Variants of a minibinder against Hahella FlgC

The target was the flagellar basal-body rod protein FlgC from Hahella.

Target sequence: MDYLQVFDISGSGLDFQKLRLQAVATNLANVYSTSSKAGAAFKPLMAVATAEQSGGSLRGVGDMQLVERDVEPRLKYDPAHPHANADGYVEMPAINPVDEMTSMMLATRAYEANVSVLSAAKTMALKALEIGS

Starting binder sequence: SYKFVKAMASTMKKLLTALINGDDDEEIMAELEKKLGPIVMKFAKKVSKKDAKALIKKFDKFENADEDDDEEVWESLSEPLQKFAKLFIKFLKQ

Backbone model:
């Protein structure tokens, strides 16, 4: 494996996992972000990326962005809520805090794995430079 | 599951309490890092004492909530996790 290719793949993987962490943490922070306008409650985010290719080989993670998930809001019966509709329901973000926290821990594990791979590749590259001097 | 998040909150509370008290027992910190992971450990070490005390209080309230899956339990789960998430986002942007 080319040491430069390991750095490229691991580096782009770290950026993507950091973006995933931001999406999950943002979703958790907005679990109560409601609106009086129908369809305007906070929509959960997700990180998306495409694989980058050059010369027929995979070189890492390509374009990365946060996008809104296309999901319907949760309905909570709370007629006293200032954002309740005529039927007494509030449109809540489609976020389960338990599921979202689990996703954050998984994304944290993926980030840590990429850091470990990059650290090992750095050590091998430094030793190769010492030998080749 | 609710049990997983409740256990994580208890572990985080233990870590923040130890850091506030200046307890730096390497064996205890290594065990807590194993459970929470290094990025969460780094966050806990950088959070202010004021914010750490606030998180401890919210996690304590959350730990004592009834495990029944009704609206009151749902609300008790949301607030401490929301506080944690806001601080964690701020940390990630550094």
């Amino acid at each position: 494996m080319d040491y430069l290719q390991v750095f490229d793949i691991s580096g782009s993987g770290l950026d993507f996992q950091k973006l995933r962490l931001q999406a999950v943490a943002t979703n958790l922070a907005n679990v109560y972000s409601t609106s009086s306008k129908a369809g305007a409650a906070f929509k959960p985010l997700m990180a998306v990326a495409t694989a980058e290719q050059s010369g027929g080989s995979l070189r890492g993670v390509g374009d990365m962005q946060l996008v809104e998930r296309d999901v319907e809001p949760r309905l909570k019966y709370d007629p006293a809520h200032p954002h309740a509709n005529a039927d007494g329901y509030v449109e809540m973000p489609a976020i389960n805090p338990v599921d979202e926290m689990t996703s954050m821990m998984l994304a944290t594990r993926a980030y840590e794995a990429n850091v470990s791979v990059l650290s090992a590749a750095k050590t091998m590259a430094l030793k190769a430079l010492e030998i080749g001097s | 599951s609710y049990k997983f998040v409740k256990a994580m909150a208890s572990t985080m509370k233990k870590l923040l309490t130890a850091l506030i008290n200046g307890d730096d027992d390497e064996e205890i910190m290594a065990e807590l890092e194993k459970k929470l992971g290094p990025i969460v450990m780094k966050f806990a070490k950088k959070v202010s004492k004021k914010d750490a005390k606030a998180l401890i209080k919210k996690f304590d309230k959350f730990e004592n909530a009834d495990e029944d899956d009704d609206e009151e339990v749902w609300e008790s789960l949301s607030e401490p996790l929301q506080k944690f998430a806001k601080l964690f986002i701020k940390f990630l942007k550094q």

All structures, and all verdicts on how a change affected binding, were computed rather than measured.

The first mutant combined F to E at position 4 with W to I at position 74, and was predicted to bind about as well as the starting design, which remained the incumbent. In binder helix 1, E4 kept little of the phenylalanine's contact with target M105. In helix 5, W74 had rested against target V31, I95, N96 and P97, whereas isoleucine reached only P97. A new backbone hydrogen bond between binder S1 and target T102 may have offset these losses.

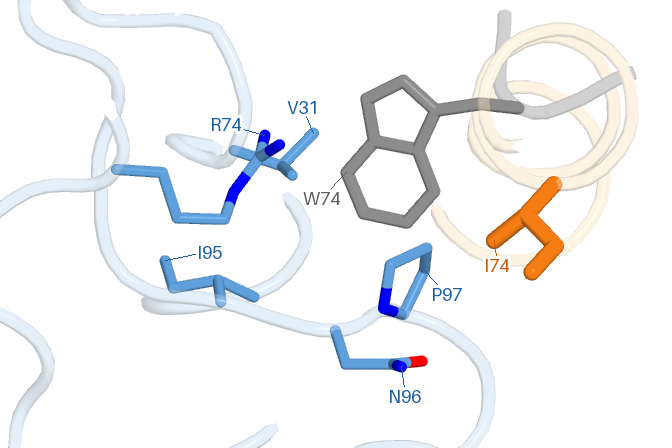
W (gray) to I (orange) at position 74, with target V31, R74, I95, N96 and P97 in blue. Only one of the repeated predictions is pictured each time, with dashes for its possible hydrogen bonds; only those that persist from model to model count as bonds in the text.

M to L at position 8, with E to D at position 79, increased predicted affinity, and both were carried forward. In helix 1, leucine kept the methionine's contact with target M101 and added M105, while neither acidic residue at 79 engaged the target steadily. Binder L77 gained contacts as S78, F84 and F88 lost some. Better hydrophobic packing by L8 was a plausible cause, although neither change was tested alone.

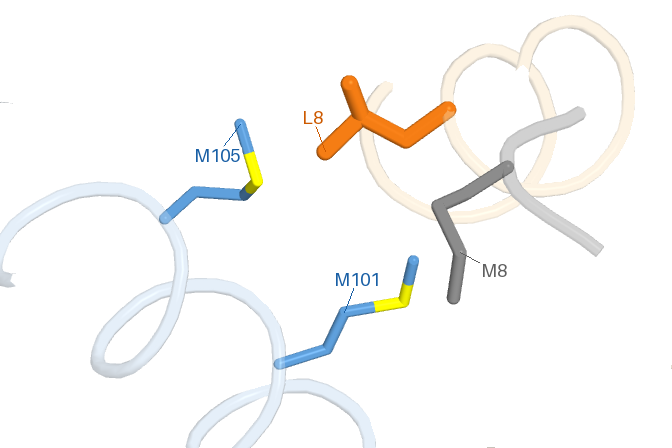
M to L at position 8, with target M101 and M105.

Pairing T to E at position 17 with W to E at position 74 was predicted to be very damaging. Binder T17, in helix 1, had made no lasting target contact, while W74 had lain against target R74, I95, N96 and P97. The mutant could not be placed reliably on the target, so the responsibility of each change was unclear.

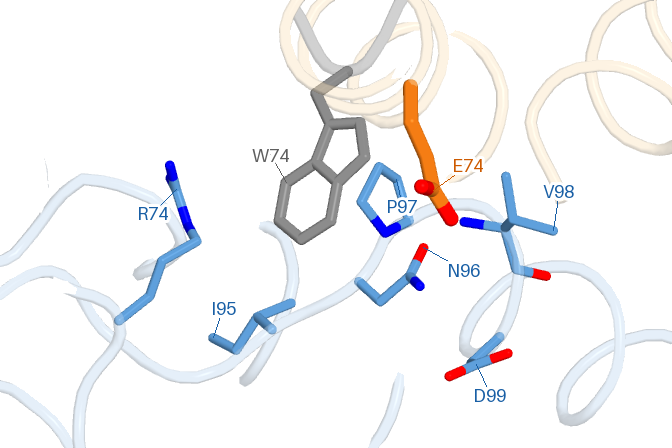
W to E at position 74, overlaid on the incumbent's pose, with target R74, I95, N96 and P97.

K to W at position 35 was predicted to weaken binding greatly. This helix 2 lysine had shared a backbone hydrogen bond with target R109, and the mutant gave no dependable complex. A bulky aromatic ring may have been a poor substitute for a flexible, charged side chain here.

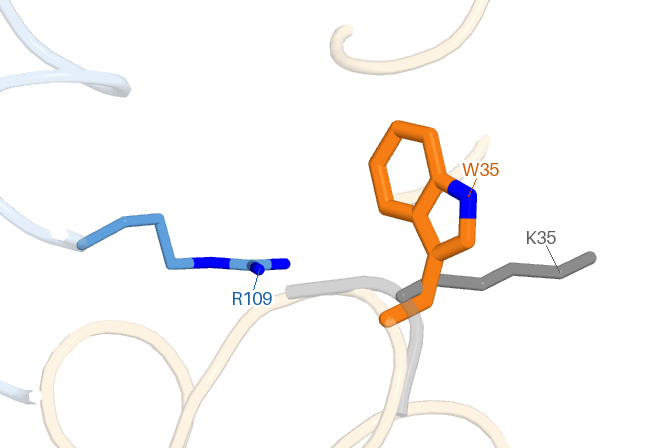
K to W at position 35, with target R109.

With A to K at position 85, predicted affinity fell sharply. The helix 5 alanine had sat against target A25, and no binding arrangement could be assigned confidently with lysine. The closely apposed helices probably left no room for a long, charged side chain.

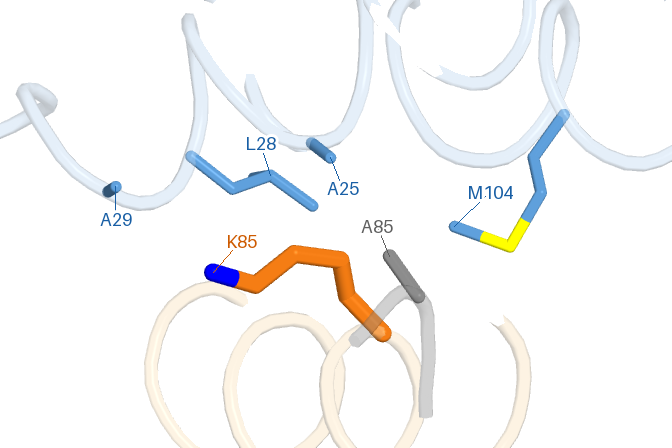
A to K at position 85, with target A25, L28, A29 and M104.

A to G at position 85 was predicted to be advantageous, and this mutant became the incumbent. Where alanine had pressed on target A25, glycine only grazed A25, L28 and A29. Binder S78 gained contact with target Y32, and binder Q82 with V31 and Y32, although Q82 lost a hydrogen bond to the target L28 backbone and binder I39 parted from target E112. Removing the methyl group may have let helix 5 settle toward the target's V31 and Y32 loop.

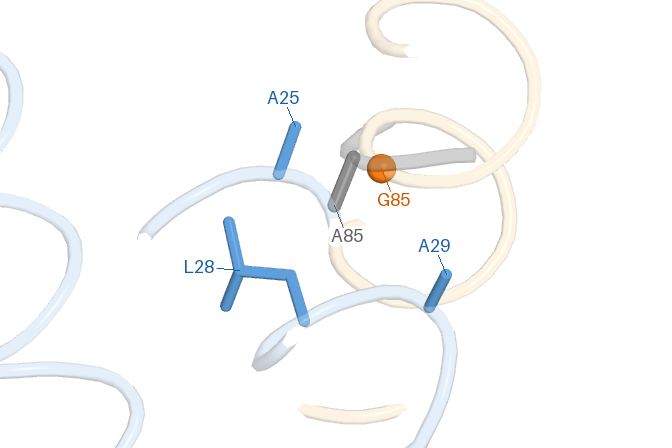
A to G at position 85, with the earlier binder overlaid on the new pose beside target A25, L28 and A29.

The mutant with S to L at position 78 and F to Y at position 88 was predicted to bind far worse. Both helix 5 positions kept their partners and added one: L78 met target P97 as well as V31 and Y32, and Y88 met target L21 as well as A25. The contacts did not explain the loss.

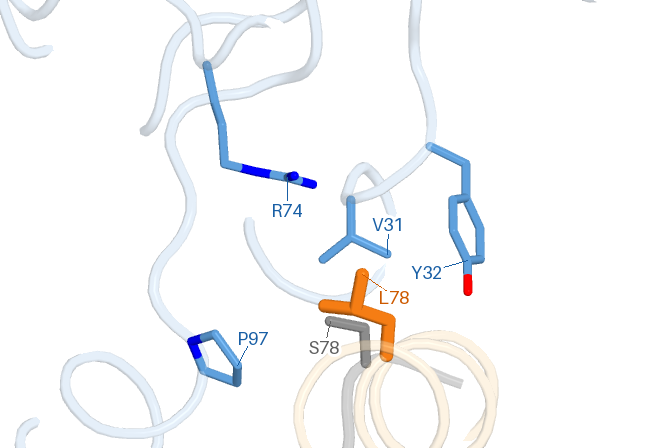
S to L at position 78, with target V31, Y32, R74 and P97.

V to M at position 40 and E to D at position 75 were together predicted to strengthen binding, and both entered the incumbent. In helix 3, valine had lacked a steady partner, whereas the longer methionine reached target M104. In helix 5, aspartate preserved the salt bridge to target K76. Nearby, binder F84 gained contact with target M101 as binder L8 lost it. The added hydrophobic contact at 40 may have helped, but its effect was not isolated.

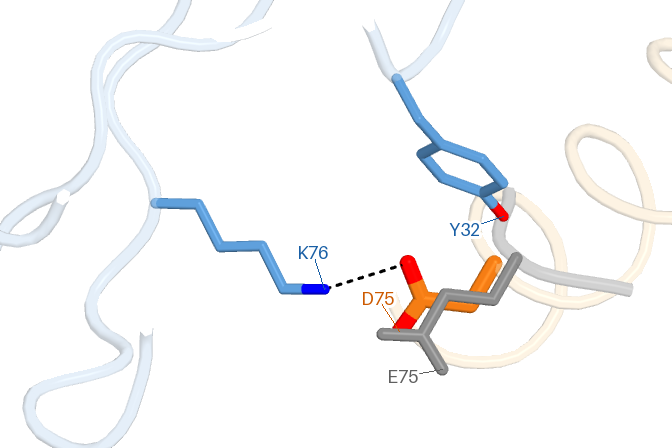
E to D at position 75, with target Y32 and K76.

W to L at position 74 was predicted to be tolerated, without displacing the incumbent. Leucine lost target I95 but still touched R74, N96 and P97, suggesting that this patch did not require the large indole ring.

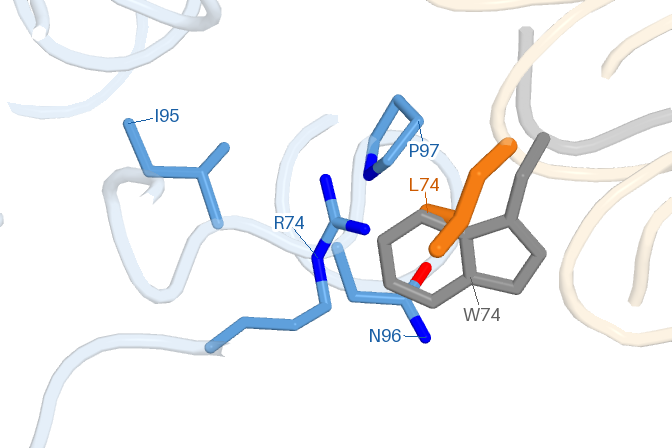
W to L at position 74, with target R74, I95, N96 and P97.

Combining W to E at position 74 with S to L at position 78 left predicted affinity about level, and neither was kept. Glutamate traded the tryptophan's packing for a salt bridge to target R74, and leucine added target P97 to the serine's V31 and Y32. Each change had appeared in a much poorer mutant, so their effects may have depended on the surrounding sequence, or their earlier partners may have caused those losses.

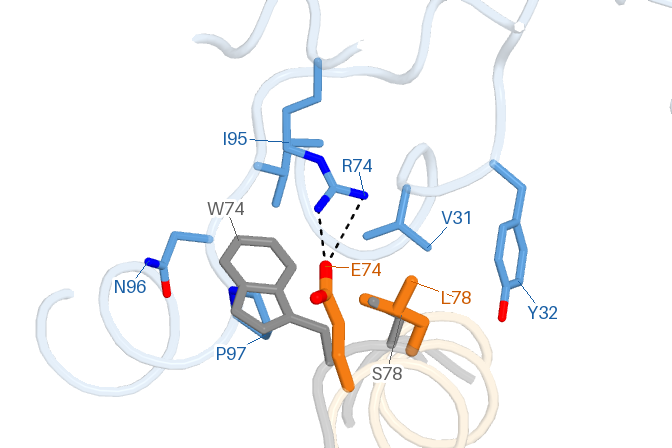
W to E at position 74 and S to L at position 78, with target V31, Y32, R74 and P97.

W to H at position 74, with D to E at position 75, was predicted to be harmless, and the incumbent stood. Of the tryptophan's partners, histidine retained only target P97, while glutamate maintained the salt bridge to target K76. Either acidic side chain seemed able to serve at 75.

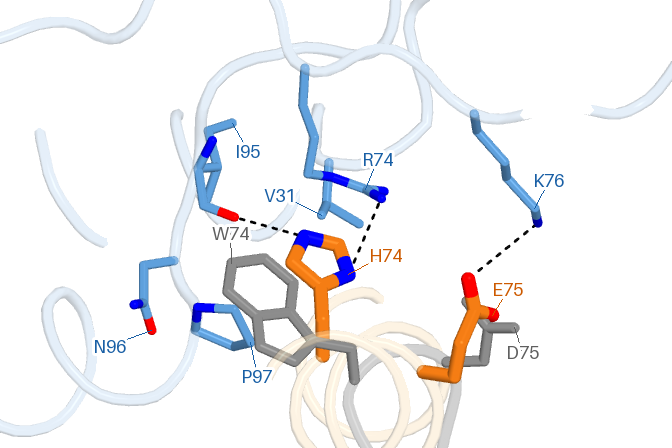
W to H at position 74 and D to E at position 75, with target R74, K76 and P97.

D to L at position 79 made little difference to predicted binding and was not adopted. A backbone hydrogen bond between this helix 5 residue and target Y32 gave way to packing against the same tyrosine, apparently an even exchange.

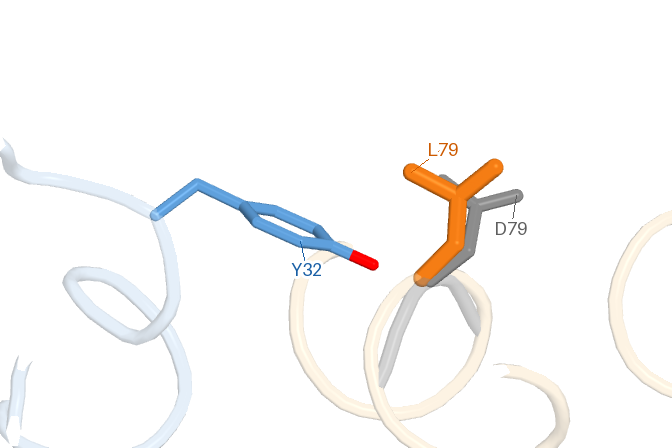
D to L at position 79, with target Y32.

S to L at position 78, joined by G to A at position 85, was predicted to be very harmful. Binder S78 had touched target V31 and Y32, and G85 had skimmed target A25, L28 and A29; the mutant's placement was uncertain. Added bulk at both sites may have kept helix 5 from seating, consistent with the earlier preference for glycine.

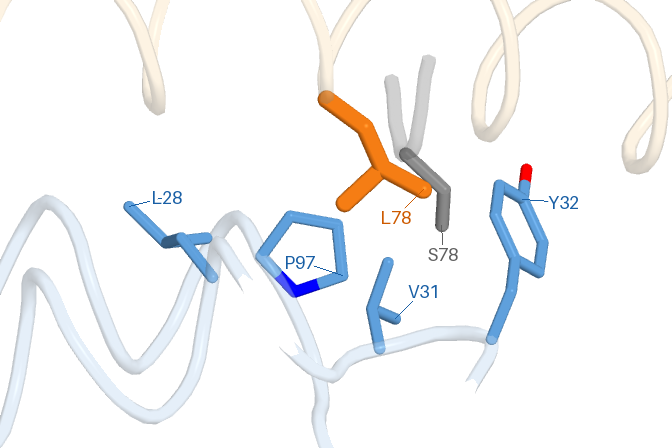
S to L at position 78, with target L28, V31, Y32 and P97.

After K to G at position 34, predicted affinity was essentially unchanged, and the incumbent was retained. The helix 2 lysine had formed a backbone hydrogen bond with target R109, which glycine only brushed. That bond therefore appeared to contribute little.

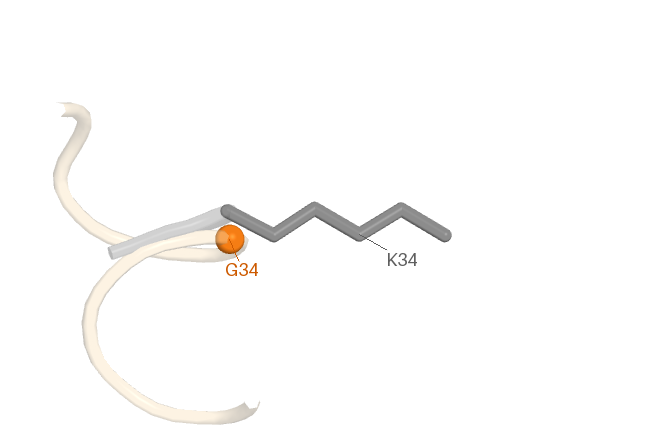
K to G at position 34, with no target residue near enough to be shown.

I to A at position 39, together with S to L at position 78, decreased predicted affinity steeply. In helix 3, I39 had fitted against target L21, T108 and Y111, while binder S78 had met target V31 and Y32. No trustworthy complex emerged for the mutant. Alanine may have left the isoleucine's largely hydrophobic site underfilled, though L78 could also have contributed.

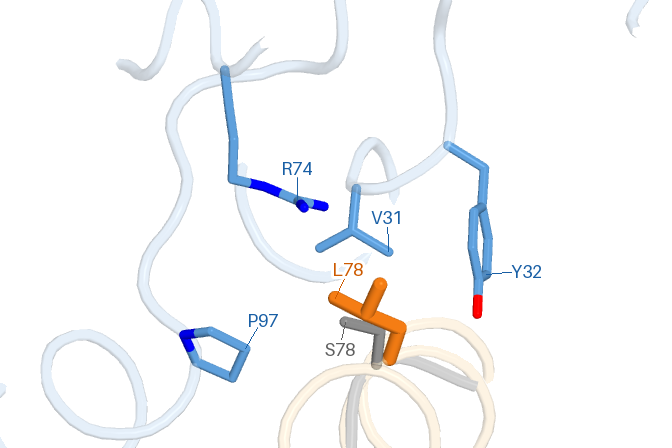
S to L at position 78, with target V31, Y32, R74 and P97.

A mutant carrying S to Y at position 1 and I to W at position 39 was predicted to bind much worse. At the binder's N terminus, tyrosine leaned on target V98, which serine had scarcely reached. W39 kept target L21 and T108 but exchanged Y111 for K18, and binder F84 and F88 lost target M101 and M104, respectively. An oversized residue at 39 may have disturbed neighboring packing, but the two changes were not separated.

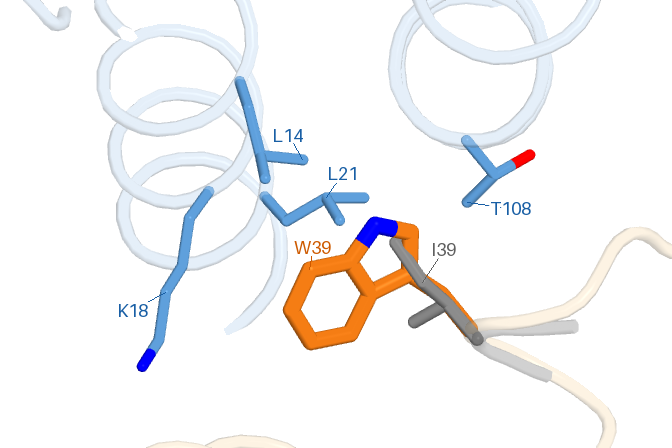
I to W at position 39, with the earlier binder overlaid on the new pose beside target L14, K18, L21 and T108.

L to K at position 81, with I to V at position 89, was predicted to weaken binding severely. Both helix 5 positions kept their target partners: L28, P97 and M101 for 81, and A25 and T26 for 89. Placing a charge among nonpolar residues was the likelier cause, although the smaller valine could not be excluded.

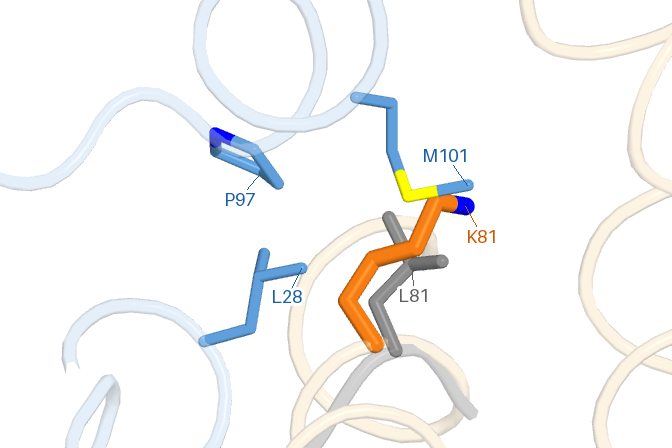
L to K at position 81, with target L28, P97 and M101.

The best design, predicted to bind far better than the start, carried M to L at position 8, V to M at position 40, E to D at positions 75 and 79, and A to G at position 85.

Final binder sequence: SYKFVKALASTMKKLLTALINGDDDEEIMAELEKKLGPIMMKFAKKVSKKDAKALIKKFDKFENADEDDDEEVWDSLSDPLQKFGKLFIKFLKQ

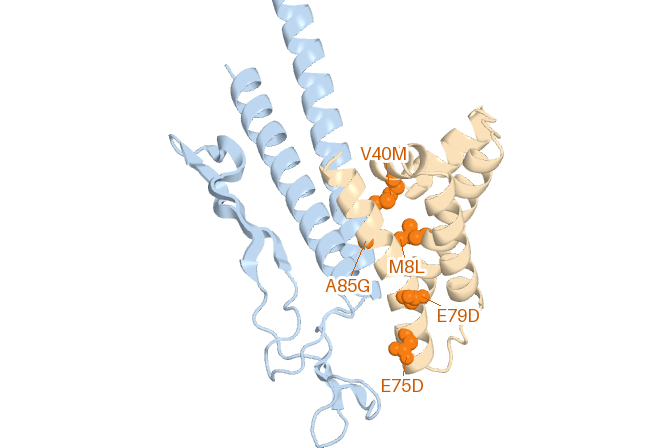
The final complex, with the target in pale blue, the binder in pale orange and side chains that differ from the start as orange spheres.

Overall, the predictions favored a closely fitted hydrophobic face against the target's helices. In the confidently modelled final complex, binder F4, V5, L8, M40, L81 and F84 covered target M101, M104 and M105, while binder I39, F88, I89 and L92 lined the region around target L21 and A25. Glycine was preferred at 85, the only gain traced to a single change. Paired changes pointed to medium-sized aliphatic residues at 8, 39 and 81 and methionine at 40. On the polar side, an acidic residue at 75 paired with target K76, and binder Q82 hydrogen-bonded to the target A29 backbone.

Binder positions 34, 74 and 79 accepted quite different side chains. The predictions argued against lysine at 85 and tryptophan at 35 and, less directly, against a charge at 81 or a much smaller or larger residue at 39. Serine was the safer choice at 78, since leucine, never tested alone, accompanied large predicted losses in all but one combination.